Binding the exposed edge of a β-sheet poses a double chemical problem. The backbone offers hydrogen bonds that water already satisfies, and the side chains above and below it can mix oily surface with charges of both signs, all of which a partner must accommodate. Here the edge belongs to Competence protein J (ComJ) from Acidobacteriota, possibly just one domain of it, and the partner is a 68-residue minibinder. Every structure and outcome below is computed, with a predicted interface standing in for an experiment.

Target sequence: MQEVQIKAPKHEFTLLCDDIRQEVGGKTSLMGLYDHHIVVPQVPFVLPKVCFYTRFSRMDGQFKFSFSIVSPGGERKDIIRDSDVQIPEGAKEGTFNVIASPFEVGGEGVYEVIVGLTKGADRFEYIYKFAISDGQRLQADYEKAMSAAQQGQ

Starting binder: GNYEYQGIEVTRLAKIPRTDEYLYEVTVAFKDENGSDVVRAIEVDAATPEEAAKKGFERALERLAKLN

Predicted structure:
């Protein structure tokens, strides 16, 4: 493999949570953090809000920011499309609060997050994953496994 | 579109519990016909960085097709 000297923005993290709040003094609070996995009571379900807190380094100047979610069936939802953002000289980092409200869960499985950054004619795309599971199915699976274990199998 | 491959970077992010696989970030860089950068960073599951590179590169090519 050839070594690459990539001058693209660097994805640092994307955190998944229930809510993002701006505090007095310019601090940010993330409420209800998930470990890349959301369990809903059952599918289908409507989450009132799902939030993404995403940070990139090696960013300066003017960008267009896009944020989309792709469901397990392949259907794409554009949450933000080509939003103008300006990273102040010297800051070198961009942090984006993305709120999907409401968020309809039509299927359990792997969801993809697609973040798009465009600077002039340069185009950067970042694809990350999270999962949503049906809580009733998980409980049924657990009970079945526990029953099998009690029978000595 | 006409894209020229520039290179690939593979970064191991985490061990996937109860498997022999890891989560990797694969970054693939291209130039378009006007010399502008087109870069894709993609999470993949793989046992080795070589497997991650193959999966990530294939996915990056699929994404390029959708841009055109």
């Amino acid at each position: 493999m050839q070594e690459v000297q990539i001058k693209a923005p660097k994805h640092e993290f994307t955190l998944l949570c229930d809510d993002i709040r701006q505090e007095v003094g310019g601090k940010t609070s993330l409420m209800g953090l998930y470990d890349h996995h959301i369990v809903v009571p059952q599918v289908p379900f409507v989450l009132p809000k799902v939030c993404f807190y995403t940070r990139f380094s090696r960013m300066d100047g003017q960008f267009k920011f896009s944020f989309s979610i792709v469901s397990p069936g392949g259907e794409r939802k554009d949450i933000i499309r080509d939003s103008d953002v300006q990273i102040p000289e010297g800051a070198k980092e961009g942090t984006f609060n993305v709120i999907a409200s409401p968020f309809e869960v039509g299927g359990e499985g792997v969801y993809e997050v697609i973040v798009g950054l465009t600077k002039g004619a340069d185009r950067f795309e970042y694809i990350y994953k999270f999962a949503i599971s049906d809580g009733q199915r998980l409980q049924a699976d657990y009970e079945k496994a526990m029953s099998a274990a009690q029978q000595g199998q | 579109g006409n894209y020229e491959y520039q290179g690939i970077e593979v970064t191991r992010l985490a061990k996937i519990p109860r498997t022999d696989e890891y989560l990797y970030e694969v970054t693939v860089a291209f130039k378009d016909e006007n010399g502008s950068d087109v870069v894709r960073a993609i999470e993949v599951d793989a046992a080795t960085p070589e497997e991650a590179a193959k999966k990530g590169f294939e996915r990056a090519l699929e994404r390029l097709a959708k841009l055109n």

In the starting model, the binder's third strand pairs with the target strand running from Asp122 to Lys129, while its second strand and helix make flanking contacts. Each step edits the template, meaning the best design so far, and is compared with it. Residues belong to the binder unless marked as the target's.

## Step 1: Arg40 and Ala41

The edits p.Arg40Asp/p.Ala41Tyr fall in the middle of the third strand. Arg40 forms a salt bridge with target Glu125, while Ala41 makes backbone hydrogen bonds to target Glu125 and Ile127 and rests against target Tyr126.

Predicted affinity falls sharply, and the model can no longer place the binder reliably. Aspartate may repel the target glutamate, or tyrosine may be too large for the alanine's space, but the two effects cannot be separated.

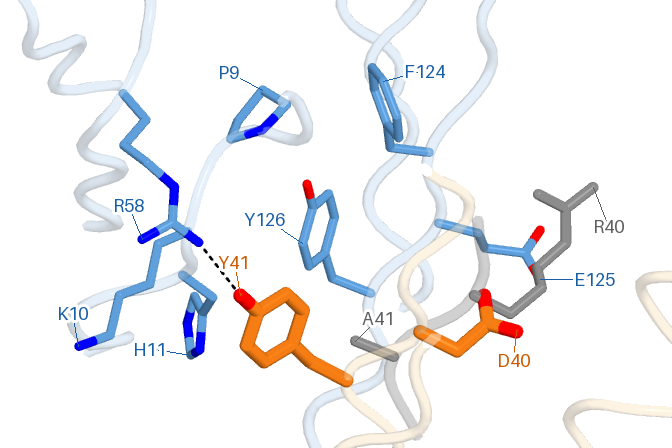
The p.Arg40Asp/p.Ala41Tyr edits, with old side chains in gray, new ones in orange and target residues, including Phe124, Glu125 and Tyr126, in blue. Each close-up shows one of several predicted models, with close polar atoms joined by dashes; the description keeps to bonds found in a majority of the models.

## Step 2: Glu43

Farther along the strand is p.Glu43Ile. Glu43 pairs its backbone with target Ile127, lies against target Tyr128 and hydrogen-bonds to the backbone of target Lys129.

The calculation strongly disfavors the edit, and no dependable bound arrangement emerges. Isoleucine generally suits β-strands, so the trouble may be the loss of a polar tip at this end of the pairing.

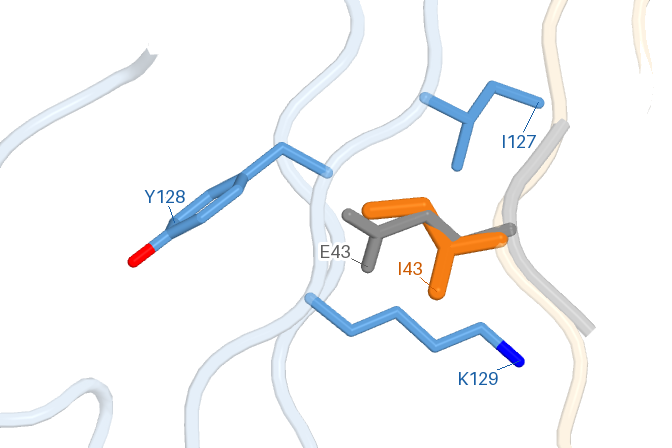
The p.Glu43Ile edit beside target Ile127, Tyr128 and Lys129.

## Step 3: Gln6

In the first strand, p.Gln6Val replaces a residue that only grazes target Val4.

Predicted affinity decreases. Valine makes no consistent contact with the target, though losing so faint a touch hardly explains the result.

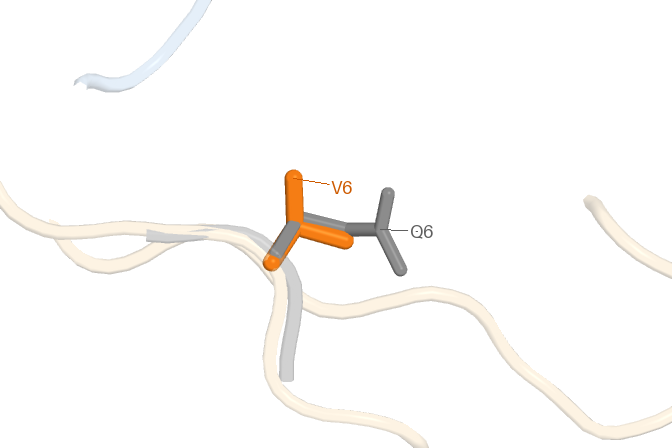
The p.Gln6Val edit, with no target residue near enough to draw.

## Step 4: Ala53

The edit p.Ala53Ile enlarges a helix residue that brushes target Met1.

The calculation shows no clear preference, so the template stays. Isoleucine finds no lasting partner on the target, suggesting that this position lies outside the working interface.

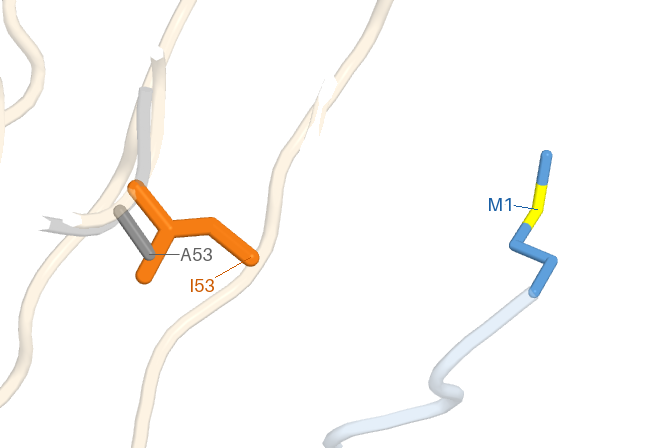
The p.Ala53Ile edit near target Met1.

## Step 5: Ser36

At the start of the third strand, p.Ser36Thr adds a methyl group to a residue nestled against target Ala121.

The modelled interface deteriorates badly. Threonine keeps that contact and also reaches target Asp122. Its branch may crowd the target's turn, although the contacts alone do not account for so large a loss.

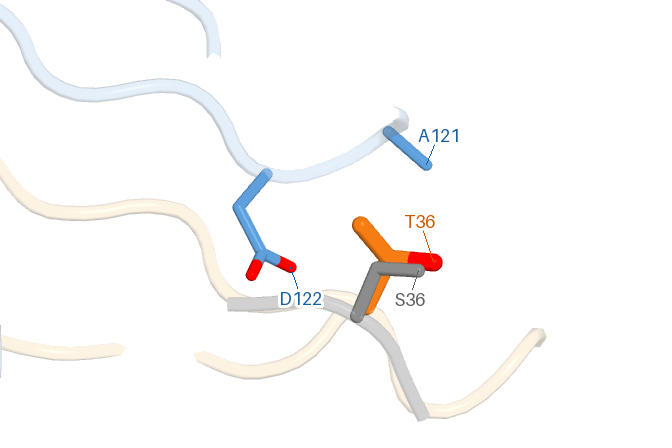
The p.Ser36Thr edit with target Ala121 and Asp122.

## Step 6: Asp37 and Lys66

Next comes p.Asp37Asn/p.Lys66Glu. Asp37 makes backbone hydrogen bonds with target Asp122 and Arg123, and holds its negative charge close to that of the target aspartate. Lys66, in the helix, has no regular contact with the target.

The pair is predicted to boost binding, and both edits enter the template. Asn37 retains the backbone bonds and gains a hydrogen bond to target Asp122, while Glu66 stays clear of the target. Exchanging a repelling carboxylate for an amide that can donate a hydrogen bond is the likeliest explanation, but neither edit is tested alone.

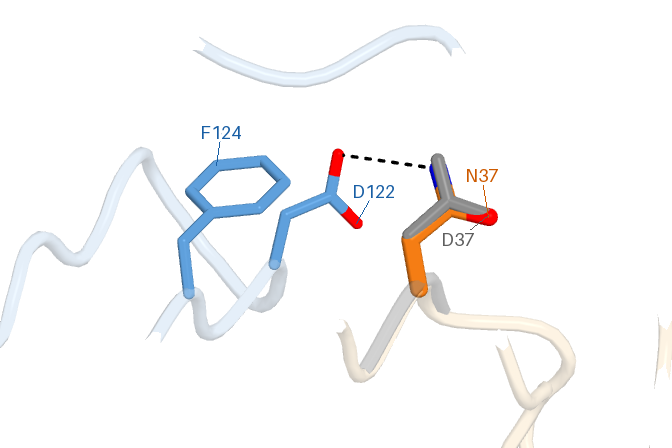
The p.Asp37Asn edit with target Asp122 and Phe124.

## Step 7: Tyr3 and Glu25

In p.Tyr3Leu/p.Glu25Lys, the loop residue Tyr3 has only a glancing contact with target Arg123. Glu25, in the second strand, hydrogen-bonds to target Tyr128.

Predicted affinity drops steeply. Leu3 loses touch with the target, Lys25 bonds to the backbone of target His11 instead, and Glu43 loses its bond to target Lys129. A positive charge may be unwelcome near target Lys10, or removing Tyr3 may unsettle the binder's fold.

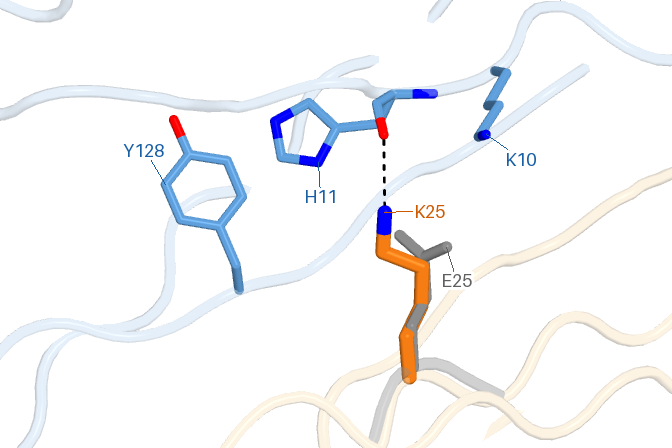
The p.Glu25Lys edit among target Lys10, His11 and Tyr128.

## Step 8: Glu25 and Arg40

The edits p.Glu25Gln/p.Arg40Thr remove two charges: the glutamate bonded to target Tyr128 and the arginine paired with target Glu125.

The modelled interface is about as good as before, and the template is retained. Gln25 just reaches target His11, Thr40 skims target Glu125 and Ile127, and Glu43 again loses its bond to target Lys129. Unless the edits offset each other, none of the lost interactions seems essential.

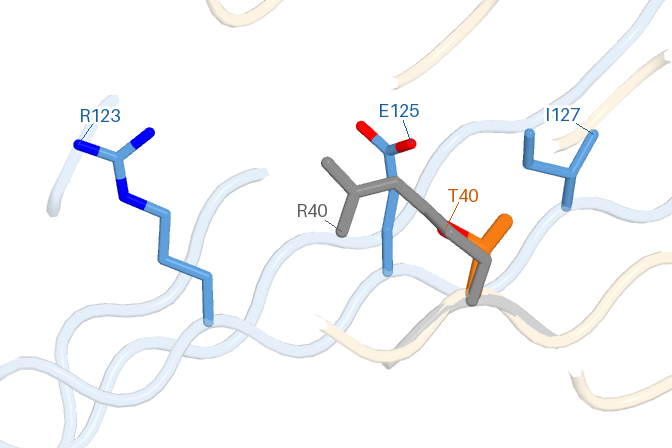
The p.Arg40Thr edit with target Arg123, Glu125 and Ile127.

## Step 9: Ile42

With p.Ile42Val, one carbon is trimmed from a third-strand side chain that presses against target Ile127.

This edit is predicted to diminish binding. Valine scarcely reaches the target isoleucine, Glu43 loses its backbone pairing, and Asp45 loses its salt bridge to target Lys129. New polar contacts from Thr11 to target Lys10 and from Arg63 to target Glu112 do not compensate. The fuller hydrophobic contact probably helps hold this end of the strand in place.

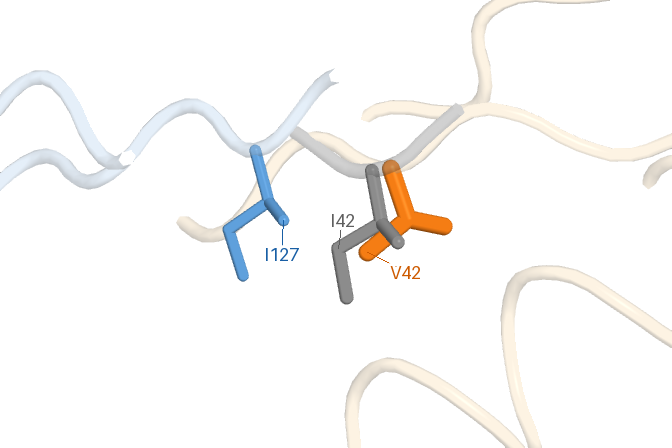
The p.Ile42Val edit opposite target Ile127.

## Step 10: Asn37

The edit p.Asn37Tyr replaces the amide that hydrogen-bonds to target Asp122 with an aromatic ring.

Predicted affinity falls. Tyrosine preserves the backbone bonds and still lies against the aspartate, but the side-chain hydrogen bond is gone. This supports the idea that a compact, neutral donor suits the position.

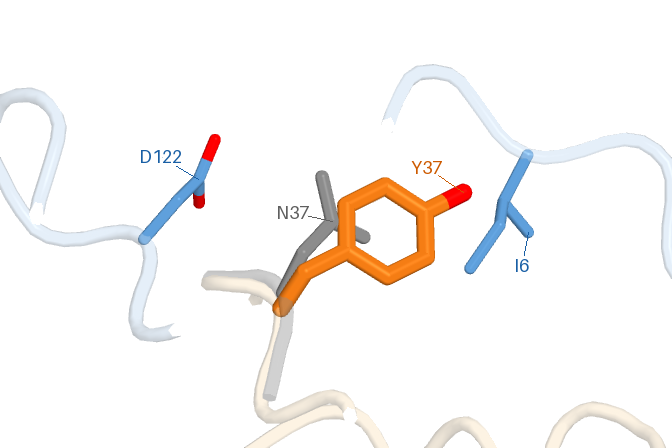
The p.Asn37Tyr edit with target Ile6 and Asp122.

## Step 11: Glu43

Now p.Glu43Leu alters the glutamate that contacts target Ile127, Tyr128 and the backbone of Lys129.

The calculation disfavors it heavily. Leucine keeps the first two contacts, but the hydrogen bond to target Lys129 disappears, as does the salt bridge from Asp45 to that lysine. Since leucine lacks isoleucine's β-branch, their shared lack of polarity looks the more probable cause.

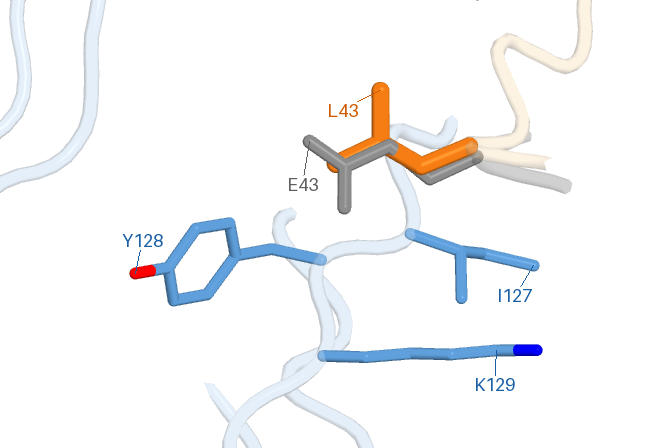
The p.Glu43Leu edit beside target Ile127, Tyr128 and Lys129.

## Step 12: Arg40

The single edit p.Arg40Tyr replaces the arginine that lies along target Glu125 and forms a salt bridge with it.

Predicted affinity rises, and Tyr40 joins the template. Tyrosine still packs against the glutamate, and Leu67 in the helix now meets target Arg123. The salt bridge is lost, along with the links from Glu25 to target Tyr128 and from Asp32 to target Arg123. An exposed ion pair often contributes little in water, so a broad, rigid ring may be worth more here than a charge.

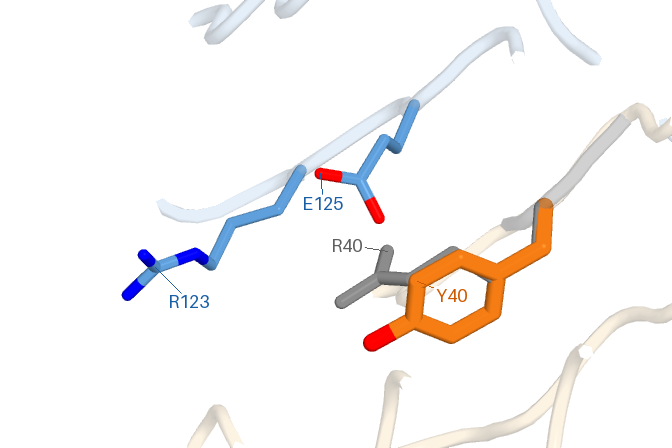
The p.Arg40Tyr edit with target Arg123 and Glu125.

## Step 13: Glu43

The edit p.Glu43Gln removes a charge while keeping the side chain's shape. In this template, Glu43 pairs with target Ile127 and rests on target Tyr128.

Predicted affinity holds roughly level, and the template keeps its glutamate. Glutamine makes the same contacts. Set beside the isoleucine and leucine results, this suggests that the position needs polarity but can do without charge.

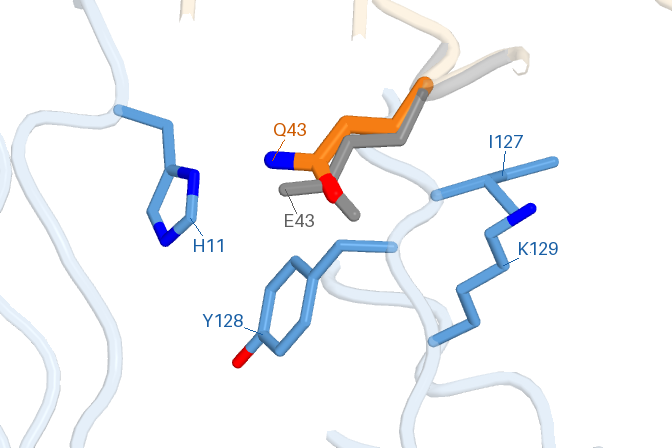
The p.Glu43Gln edit with target His11, Ile127, Tyr128 and Lys129.

## Step 14: Ala29

In the second strand, p.Ala29Gly deletes a methyl group that sits against target Ile6.

The calculation is essentially indifferent, and the edit is not carried forward. Glycine makes only faint contact, Glu25 regains its bond to target Tyr128, and Asn37 loses its side-chain bond to target Asp122. The methyl seems to matter little, and individual hydrogen bonds can evidently come and go without deciding the outcome.

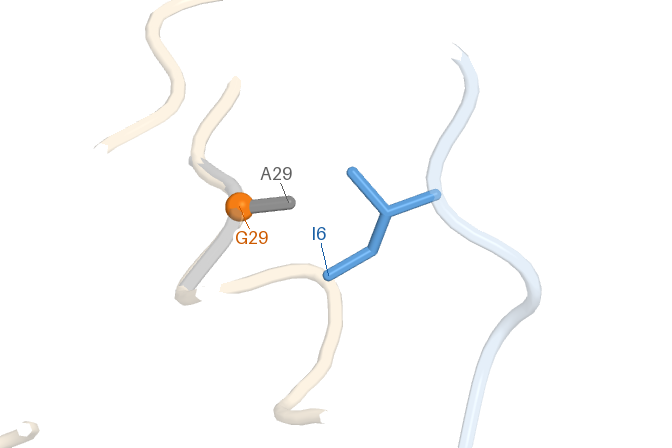
The p.Ala29Gly edit near target Ile6.

## Step 15: Glu9 and Arg63

Two side chains shorten in p.Glu9Asp/p.Arg63Ala. Glu9, in the first strand, leans on target Ile6. Arg63 reaches from the helix to cover target Ile127 and form a salt bridge with target Glu125, despite the nearby positive charge of target Arg76.

The modelled interface deteriorates. Asp9 merely grazes target Val4, and Ala63 hardly reaches its former partners, although Arg59 now contacts target Ile127. Both edits give up packing, so either could be responsible.

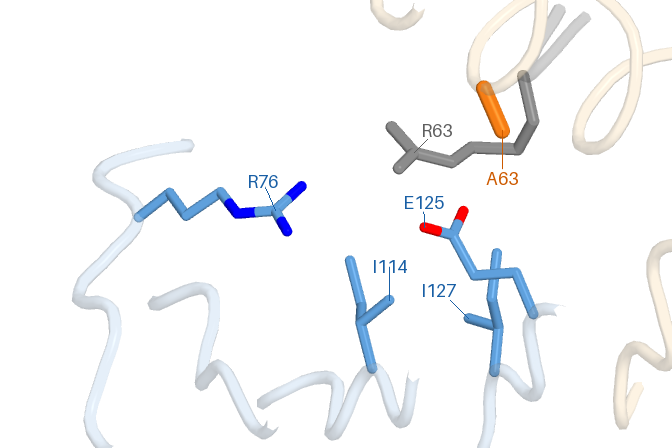
The p.Arg63Ala edit with target Arg76, Ile114, Glu125 and Ile127.

## Step 16: Glu43 and Arg63

The pair p.Glu43Leu/p.Arg63Tyr changes the glutamate resting on target Tyr128 and the arginine spanning target Glu125 and Ile127.

Predicted affinity decreases markedly. Leu43 keeps the glutamate's contacts, while Tyr63 gives up the salt bridge, hydrogen-bonds to target Glu112 and packs against target Ile114 and Ile127. Leucine alone was heavily disfavored in step 11 and could explain the loss, leaving the value of Tyr63 unknown.

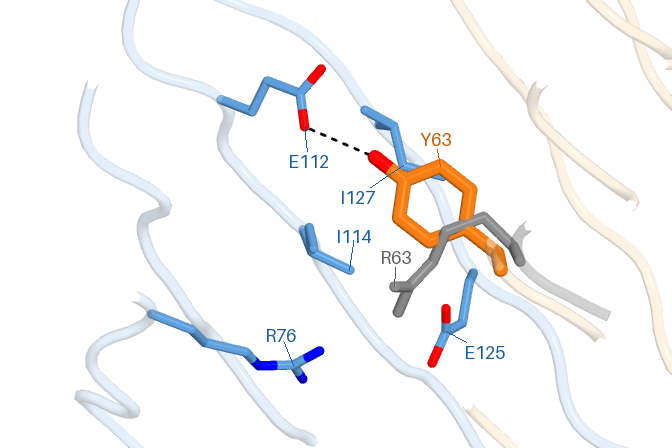
The p.Arg63Tyr edit among target Arg76, Glu112, Ile114, Glu125 and Ile127.

## What ComJ asks of a binder

The best design is the template from step 12, carrying p.Asp37Asn/p.Arg40Tyr/p.Lys66Glu. Its interface is confidently modelled, and the calculation favors it far above the start.

Final binder: GNYEYQGIEVTRLAKIPRTDEYLYEVTVAFKDENGSNVVYAIEVDAATPEEAAKKGFERALERLAELN

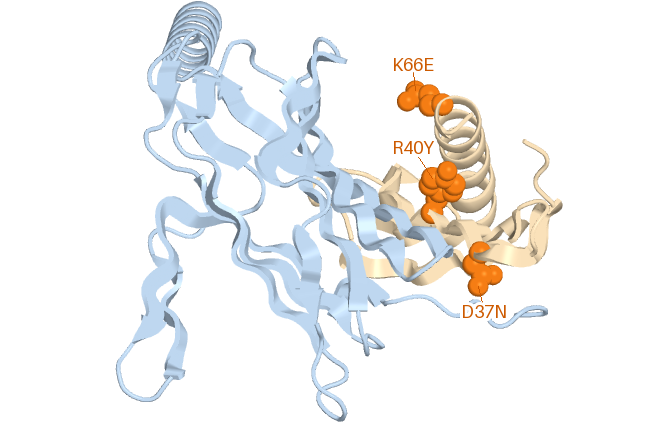
The whole final complex, with the target in pale blue, the binder in pale orange and side chains that differ from the start as orange spheres.

The predictions favor a strand paired through the backbones of residues 37, 39, 41 and 43 with target Arg123, Glu125 and Ile127. Along it, they prefer a small serine at 36, a neutral amide at 37 beside target Asp122, tyrosine at 40 against target Glu125, isoleucine at 42 against target Ile127, and polar glutamate or glutamine at 43.

Around this core, Val39 packs against target Ile6, Ala8 and Phe124, Asp45 pairs with target Lys129, and Arg59 and Arg63 meet target Glu112 and Glu125. None of these four is edited alone, so their individual importance is uncertain.

The predictions argue most strongly against aliphatic side chains at 43 and threonine at 36, and also against valine at 6 or 42 and tyrosine at 37. Aspartate at 40, tyrosine at 41, leucine at 3, lysine at 25 and shorter residues at 9 and 63 call for caution, though each is disfavored only as part of a pair.